A tryptophan's broad indole ring sits on one helix of this site, with aliphatic and basic side chains nearby. The target is an antitoxin SocA-like Panacea domain-containing protein from Streptomyces, and the binder an 88-residue minibinder. Nothing here was made or assayed, so structures and binding effects alike are predictions.

Target: MLGTIQRLILRTYWAAAKRSYQNGQYADYGSPDWCALPLEDPRKMAGMVAFAELWRRYGDEIAEDLNRQLAHPEPLWQRATPEAFAKVARQFQQQRREAA

Starting binder: MSKDEKIIKQNLKQLEEALEIVKNAPKDFSKMKLEVLDLLEALIEHMEFRVKMNPDLKQFAEIIKILKKKIKKLKEKVEEEKEEEEEE

The two are predicted to dock like this:
């Protein structure tokens, strides 16, 4: 009984989250707006999907770059927040577009 | 508690909730389960990176490690469910 309702909720939610991501309708993962969204809002999951794509594509490259900077005295952890990471990943993305 | 600690704590709570949903989802949802698990894997990897970069987050290292193992095990289980579904 509840399993049938759970199936409908899961399919509808995941489909809505993917659609929201594809349409650019999401809050940036880790931002104040994202943190304020309830888990049931598809824009929350869509923001996580968007961030996961940036991490998968640029994560190794950016993490390597930050590890090389560990000798610097400034607090590098501020650069590892989801907002800071996404900003750097978008800059990498734009630089590659401009180099083309 | 710092802003970064509050964010990672909320992220971990939501990751655990999503993982429970996947664990309890029916076997014929294998494709959706794998898509969600891939998402959670990416997020937990980033959390590992955050803990590496910020010593104030060391308290979360153990739970992150446990969740990463749970995600990996559940992916293996879902792949087995997918193979069984296709055989029928």

Each step edited the running best, initially the starting binder, and was compared with it.

## Step 1: F29N/R50F

Binder Phe29, in a loop, lay against target Arg7, Leu10 and Arg11, while Arg50 on helix 2 met target Pro82. The variant was predicted to be less able to bind and was dropped. It could not be placed reliably on the target, so losing the loop's hydrophobic side chain is only a possible cause.

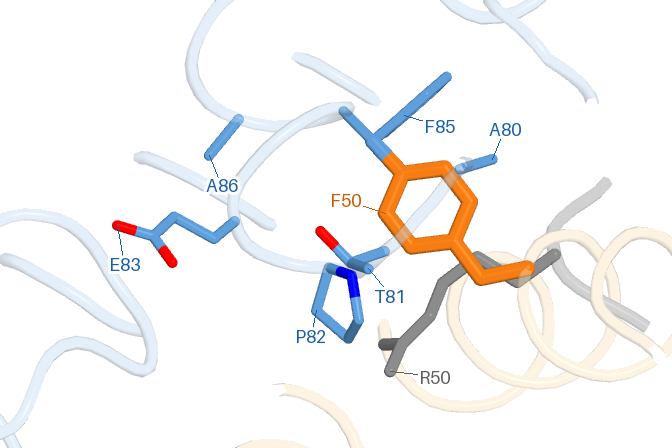
R50F near target Ala80, Thr81 and Pro82, with the old side chain gray, the new one orange and target residues blue. Each close-up shows one of several predicted models, with close polar atoms joined by dashes; the discussion ignores those that don't recur across predictions.

## Step 2: N11S/R50H

Binder Asn11 on helix 1 hydrogen-bonded to target Tyr29, and binder Arg50 touched target Pro82. Modelled in complex, the variant seemed a much stronger binder and became the running best. Ser11 kept the hydrogen bond, His50 met target Ala80 and Thr81, and binder Ile7 reached target Tyr29 and Pro82. The shorter side chains may have let the helices settle better.

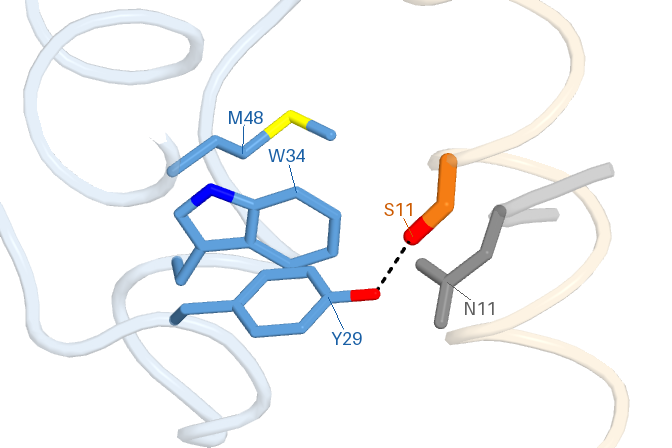
N11S beside target Tyr29, Trp34 and Met48.

## Step 3: K33R/D38I/L39I

On binder helix 2, Lys33 grazed target Leu10, Asp38 grazed target Arg56, and Leu39 contacted target Trp14, Val49 and Ala52. Predicted affinity fell sharply, and the edits were discarded. Arg33 had no stable partner, Ile38 leaned on Arg56 and Ile39 kept leucine's contacts, but binder Glu45 left target Trp55. Two β-branched residues side by side may have strained the helix.

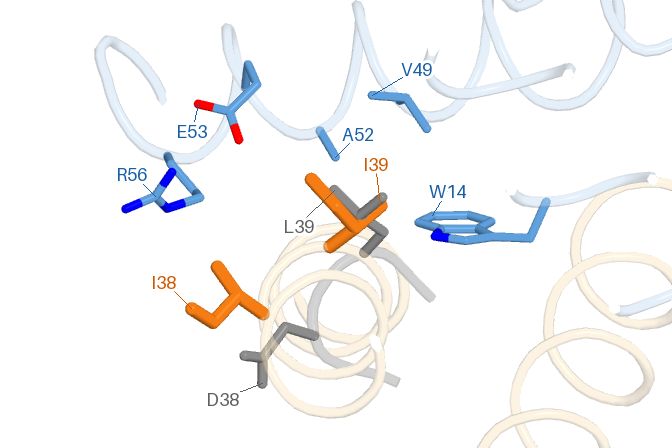
L39I and D38I with target Trp14, Val49, Ala52 and Arg56.

## Step 4: K33M/H46S

Binder Lys33 skimmed target Leu10. His46, on helix 2, touched target Phe51, Trp55 and Pro82 and hydrogen-bonded to the Ala80 backbone. The computed consequence for complex formation was a large loss, so neither edit stayed. The binder shifted, leaving Met33 and Ser46 just brushing target Trp14 and Trp77, respectively. Which edit moved it is unclear.

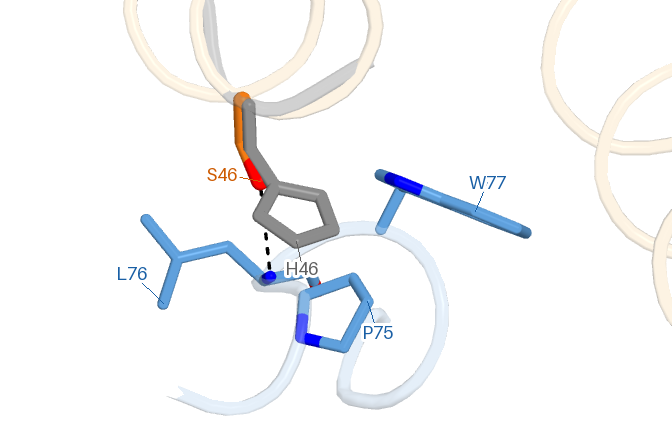
H46S near target Pro75, Leu76 and Trp77, with the old binder laid onto the new pose.

## Step 5: I7W/H46W

Binder Ile7 on helix 1 rested against target Tyr29, Gly30 and Pro82, and binder His46 against target Phe51, Trp55 and Pro82. The variant was expected to bind about equally well, and the running best stood. Binder Trp7 added target Trp34, while binder Trp46 added target Thr81 and Phe85 but lost histidine's backbone hydrogen bond. There was apparently room for bulk, but no net reward.

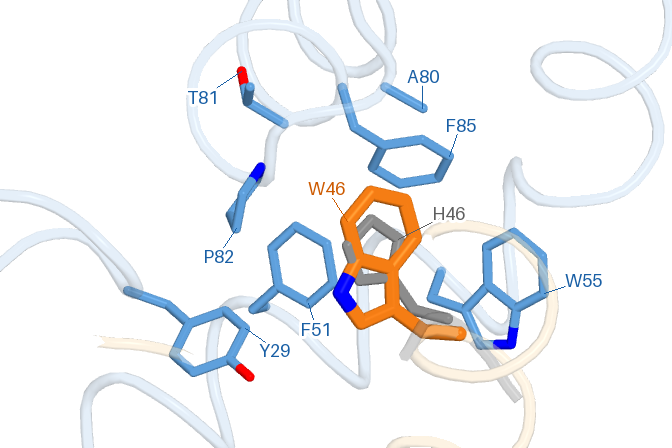
H46W among target Phe51, Trp55, Pro82 and Phe85.

## Step 6: Q10E/I21F/L43F

Binder Gln10 on helix 1 hydrogen-bonded to target Lys44 and the Cys35 backbone. Binder Ile21 touched target Ile9, Leu10 and Tyr13, and binder Leu43 touched target Met48 and Ala52. In the model this looked a far weaker binder, and it was set aside. Glu10 formed a salt bridge with Lys44 but lost the backbone bond, and Phe21 only grazed Leu10. Those losses perhaps outweighed Phe43's new contacts with target Tyr29 and Phe51.

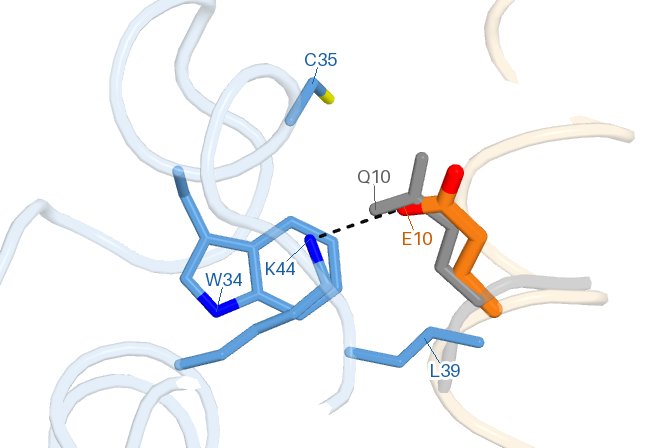
Q10E with target Trp34, Cys35 and Lys44.

## Step 7: F29L/H46G

Binder Phe29 covered target Arg7, Leu10 and Arg11, and binder His46 sat by target Phe51, Trp55 and Pro82. Predicted affinity increased, making this the running best. Leu29 kept the ring's partners, while Gly46 made little contact. Binder Asp4 gained a salt bridge to target Arg79, and binder Asn54 a hydrogen bond to the target's Ala80 backbone. Removing histidine may have let that loop settle differently, though serine's result in step 4 cautions against crediting small size alone.

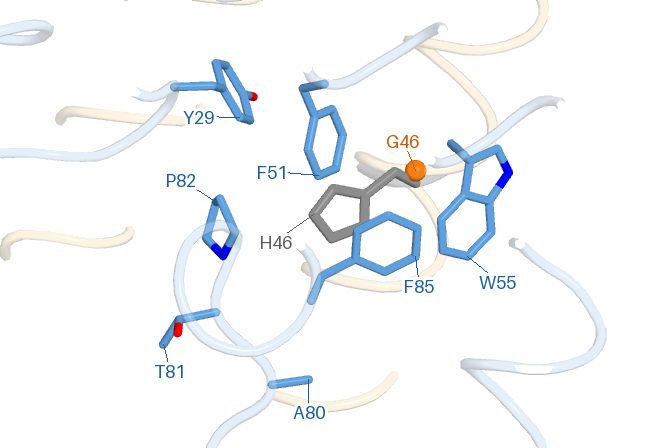
H46G facing target Phe51, Trp55, Ala80 and Pro82.

## Step 8: I7K/E45K

Binder Ile7 contacted target Tyr29 and Gly30, and binder Glu45 on helix 2 lay along target Trp55. For complex formation, the prediction was a heavy loss, and the pair was rejected. No dependable arrangement emerged. Added positive charge plausibly suited a site bearing Arg56 and Arg79 poorly.

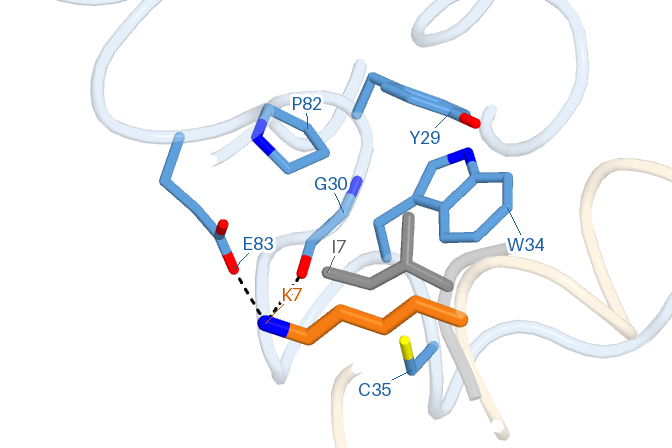
I7K near target Tyr29, Gly30 and Pro82.

## Step 9: Q14R/P26M/V36I

Binder Gln14 on helix 1 hydrogen-bonded to the target's Leu39 backbone. Binder Pro26, in the loop, touched target Gln6 and Arg7, and binder Val36 touched target Trp14. These edits were predicted to leave the binder much less able to bind, and were dropped. Arg14 kept the backbone bond and all three new residues found partners, but binder Leu29 lost target Arg11 and the Asp4 salt bridge broke. Replacing proline may have loosened the loop.

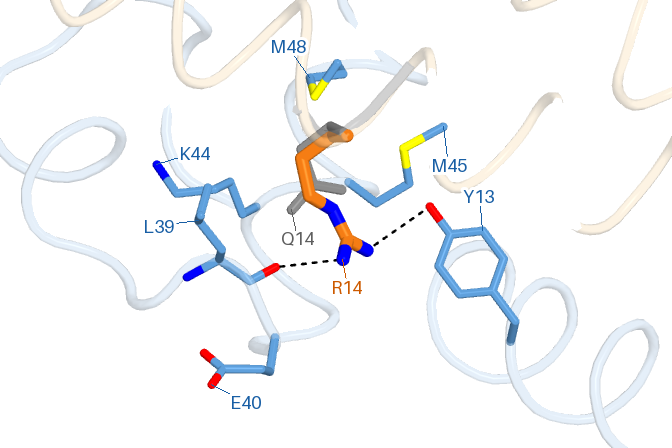
Q14R among target Tyr13, Leu39, Met45 and Met48.

## Step 10: L29Q/F49L

Binder Leu29 met target Arg7, Leu10 and Arg11, while Phe49 on helix 2 spanned target Trp55, Ala63, Leu66 and Ala80. The modelled variant seemed a weaker binder and was not kept. Gln29 bonded to the Arg7 backbone but lost Arg11, and Leu49 exchanged Ala63 and Ala80 for target Phe85. Poorer hydrophobic coverage at either position could explain it.

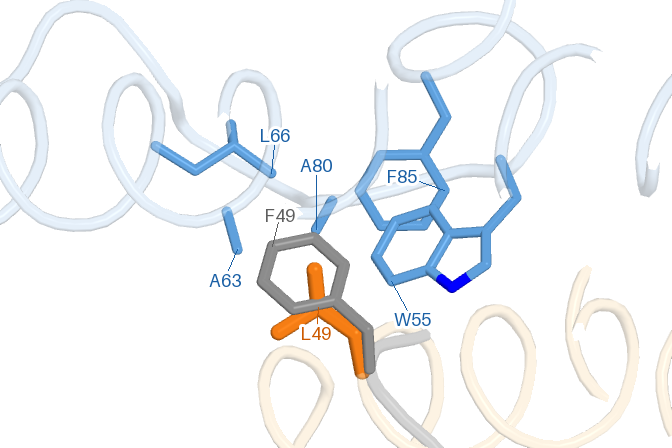
F49L with target Trp55, Ala63, Leu66, Ala80 and Phe85.

## Step 11: Q10I/A25V

Binder Gln10 hydrogen-bonded to target Cys35 and Lys44, and binder Ala25 in the loop touched target Leu10. Computed affinity dropped steeply, so the running best remained. Ile10 kept its neighbours but could not form those bonds. Val25 reached target Gln6 and Arg7, possibly crowding the loop, since binder Leu29 lost target Leu10.

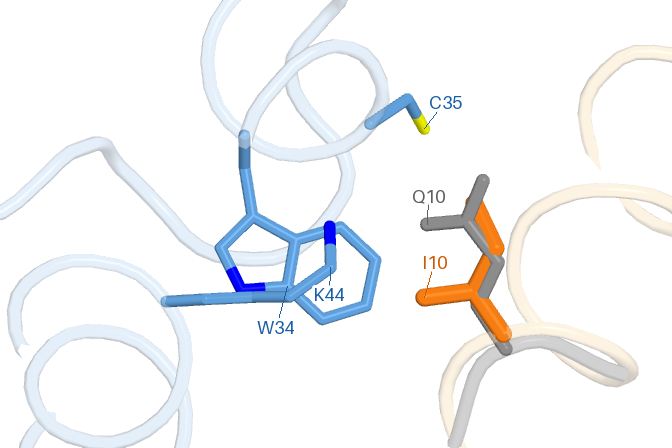
Q10I beside target Trp34, Cys35 and Lys44.

## Step 12: K33H/A42G

Binder Lys33 brushed target Leu10, and Ala42 on helix 2 sat against target Ala52. The predicted effect on complex formation was a large loss, and both edits were discarded. His33 remained marginal, and Gly42 scarcely reached Ala52. Glycine may have left a gap, although every variant replacing Lys33 fared badly, which its faint contact does not explain.

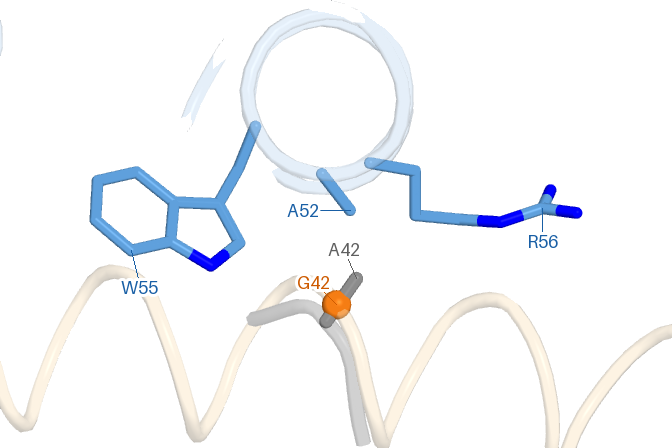
A42G opposite target Ala52, Trp55 and Arg56.

## Step 13: Q14D/D28N/F49D

Binder Gln14 bonded to the target's Leu39 backbone, Asp28 formed a salt bridge with target Arg7, and Phe49 lay against target Trp55 and Leu66. The variant was expected to be far less able to bind and was abandoned. Its placement was uncertain. Putting carboxylates against nonpolar surfaces while removing a charge pair was probably costly.

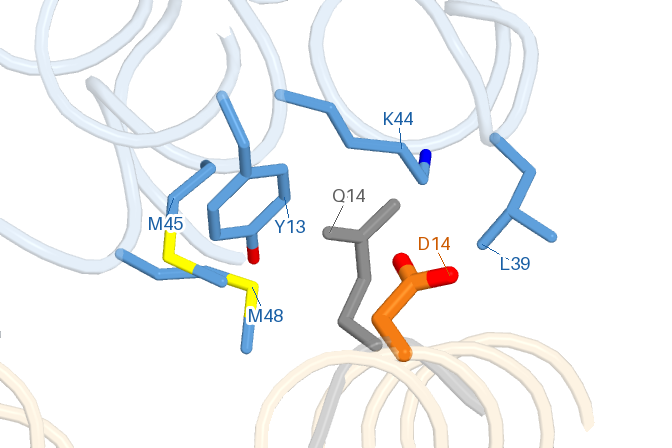
Q14D near target Tyr13, Leu39, Lys44 and Met48, with the variant laid onto the earlier design's pose.

## Step 14: E17Q/E35S

Binder Glu17 on helix 1 had no lasting partner. Glu35 on helix 2 hydrogen-bonded to target Trp14 and formed a salt bridge with target Lys18. As modelled, this was a much weaker binder, and it went no further. Gln17 touched target Leu39, but Ser35, short and uncharged, lost both of glutamate's bonds, the likelier cause.

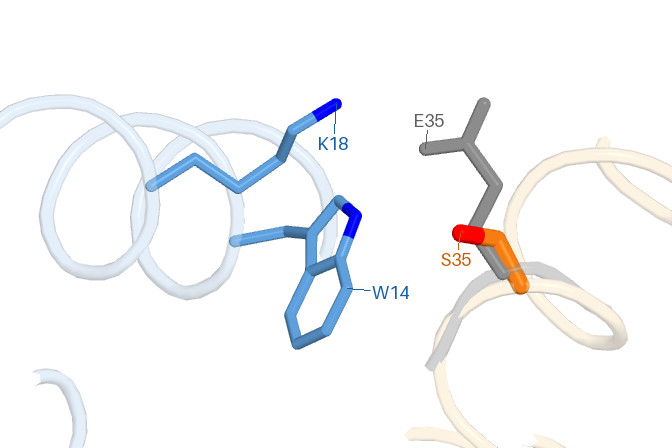
E35S beside target Trp14 and Lys18.

## Step 15: K3Q/Q10N/A42N

Binder Lys3 on helix 1 made no consistent contact, Gln10 bonded to target Cys35 and Lys44, and Ala42 touched target Ala52. Predicted affinity rose, and this became the running best. Gln3 hydrogen-bonded to the target's Gly30 backbone, and Asn42 reached target Arg56. Asn10 kept only the Lys44 bond, so the Cys35 bond seemed dispensable. The added contacts may have helped, though no edit was isolated.

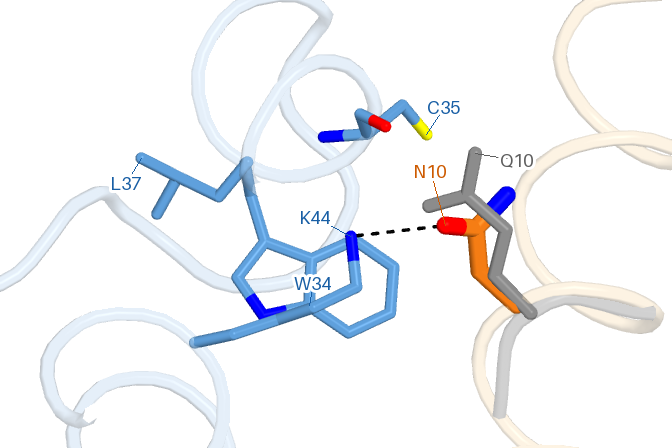
Q10N with target Trp34, Cys35 and Lys44.

## Step 16: Q14L/A18Y

On binder helix 1, Gln14 hydrogen-bonded to target Tyr13 and the Leu39 backbone, and Ala18 touched that tyrosine. Complex formation suffered a large predicted loss, and the edits were dropped. Leu14 made no hydrogen bonds, Tyr18 met target Met45 instead, and binder Ile21 also lost Tyr13. Disrupting the fit around that ring was probably to blame.

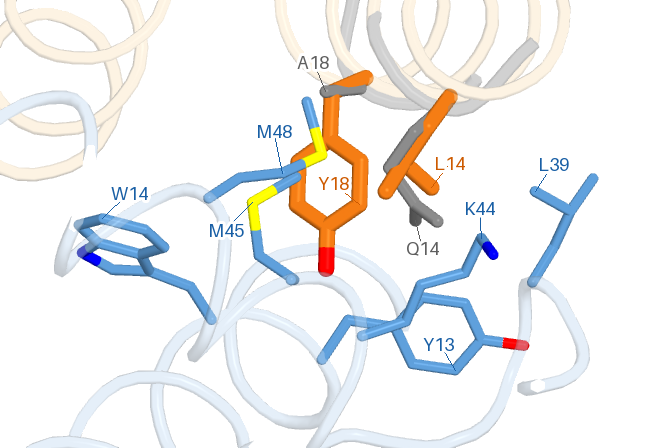
Q14L and A18Y around target Tyr13, Leu39 and Met45.

## What the target wants

The best design came from step 15 and carried K3Q/Q10N/N11S/F29L/A42N/H46G/R50H. It was predicted to bind far better than the start, with a confidently modelled interface.

Final binder: MSQDEKIIKNSLKQLEEALEIVKNAPKDLSKMKLEVLDLLENLIEGMEFHVKMNPDLKQFAEIIKILKKKIKKLKEKVEEEKEEEEEE

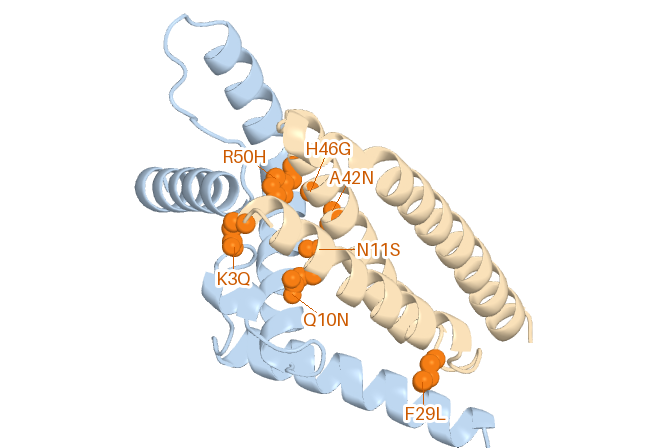
The whole final complex, with the target pale blue, the binder pale orange and side chains that differ from the start as orange spheres.

Since edits always came in groups, single-position preferences are inferences. On binder helix 1, the predictions favor neutral hydrogen-bonding side chains: Gln3 for target Gly30, Asn10 for Lys44, Ser11 for Tyr29, and Gln14 for Tyr13 and Leu39. They also favor acids at binder positions 4, 28 and 35, facing target Arg79, Arg7 and Lys18.

The favored nonpolar core has binder Ile7 against target Tyr29, Ile21 and Leu29 against target Leu10, Met32, Val36 and Leu39 around target Trp14, and Phe49 against target Trp55. Nearby, the predictions favor binder Asn42 and His50, while position 46 accommodated both glycine and tryptophan.

They argue against polar replacements at binder positions 29 and 49, lysines at 7 and 45, extra bulk at 18, 21 and 25, and replacing Gln14, Lys33 or Glu35.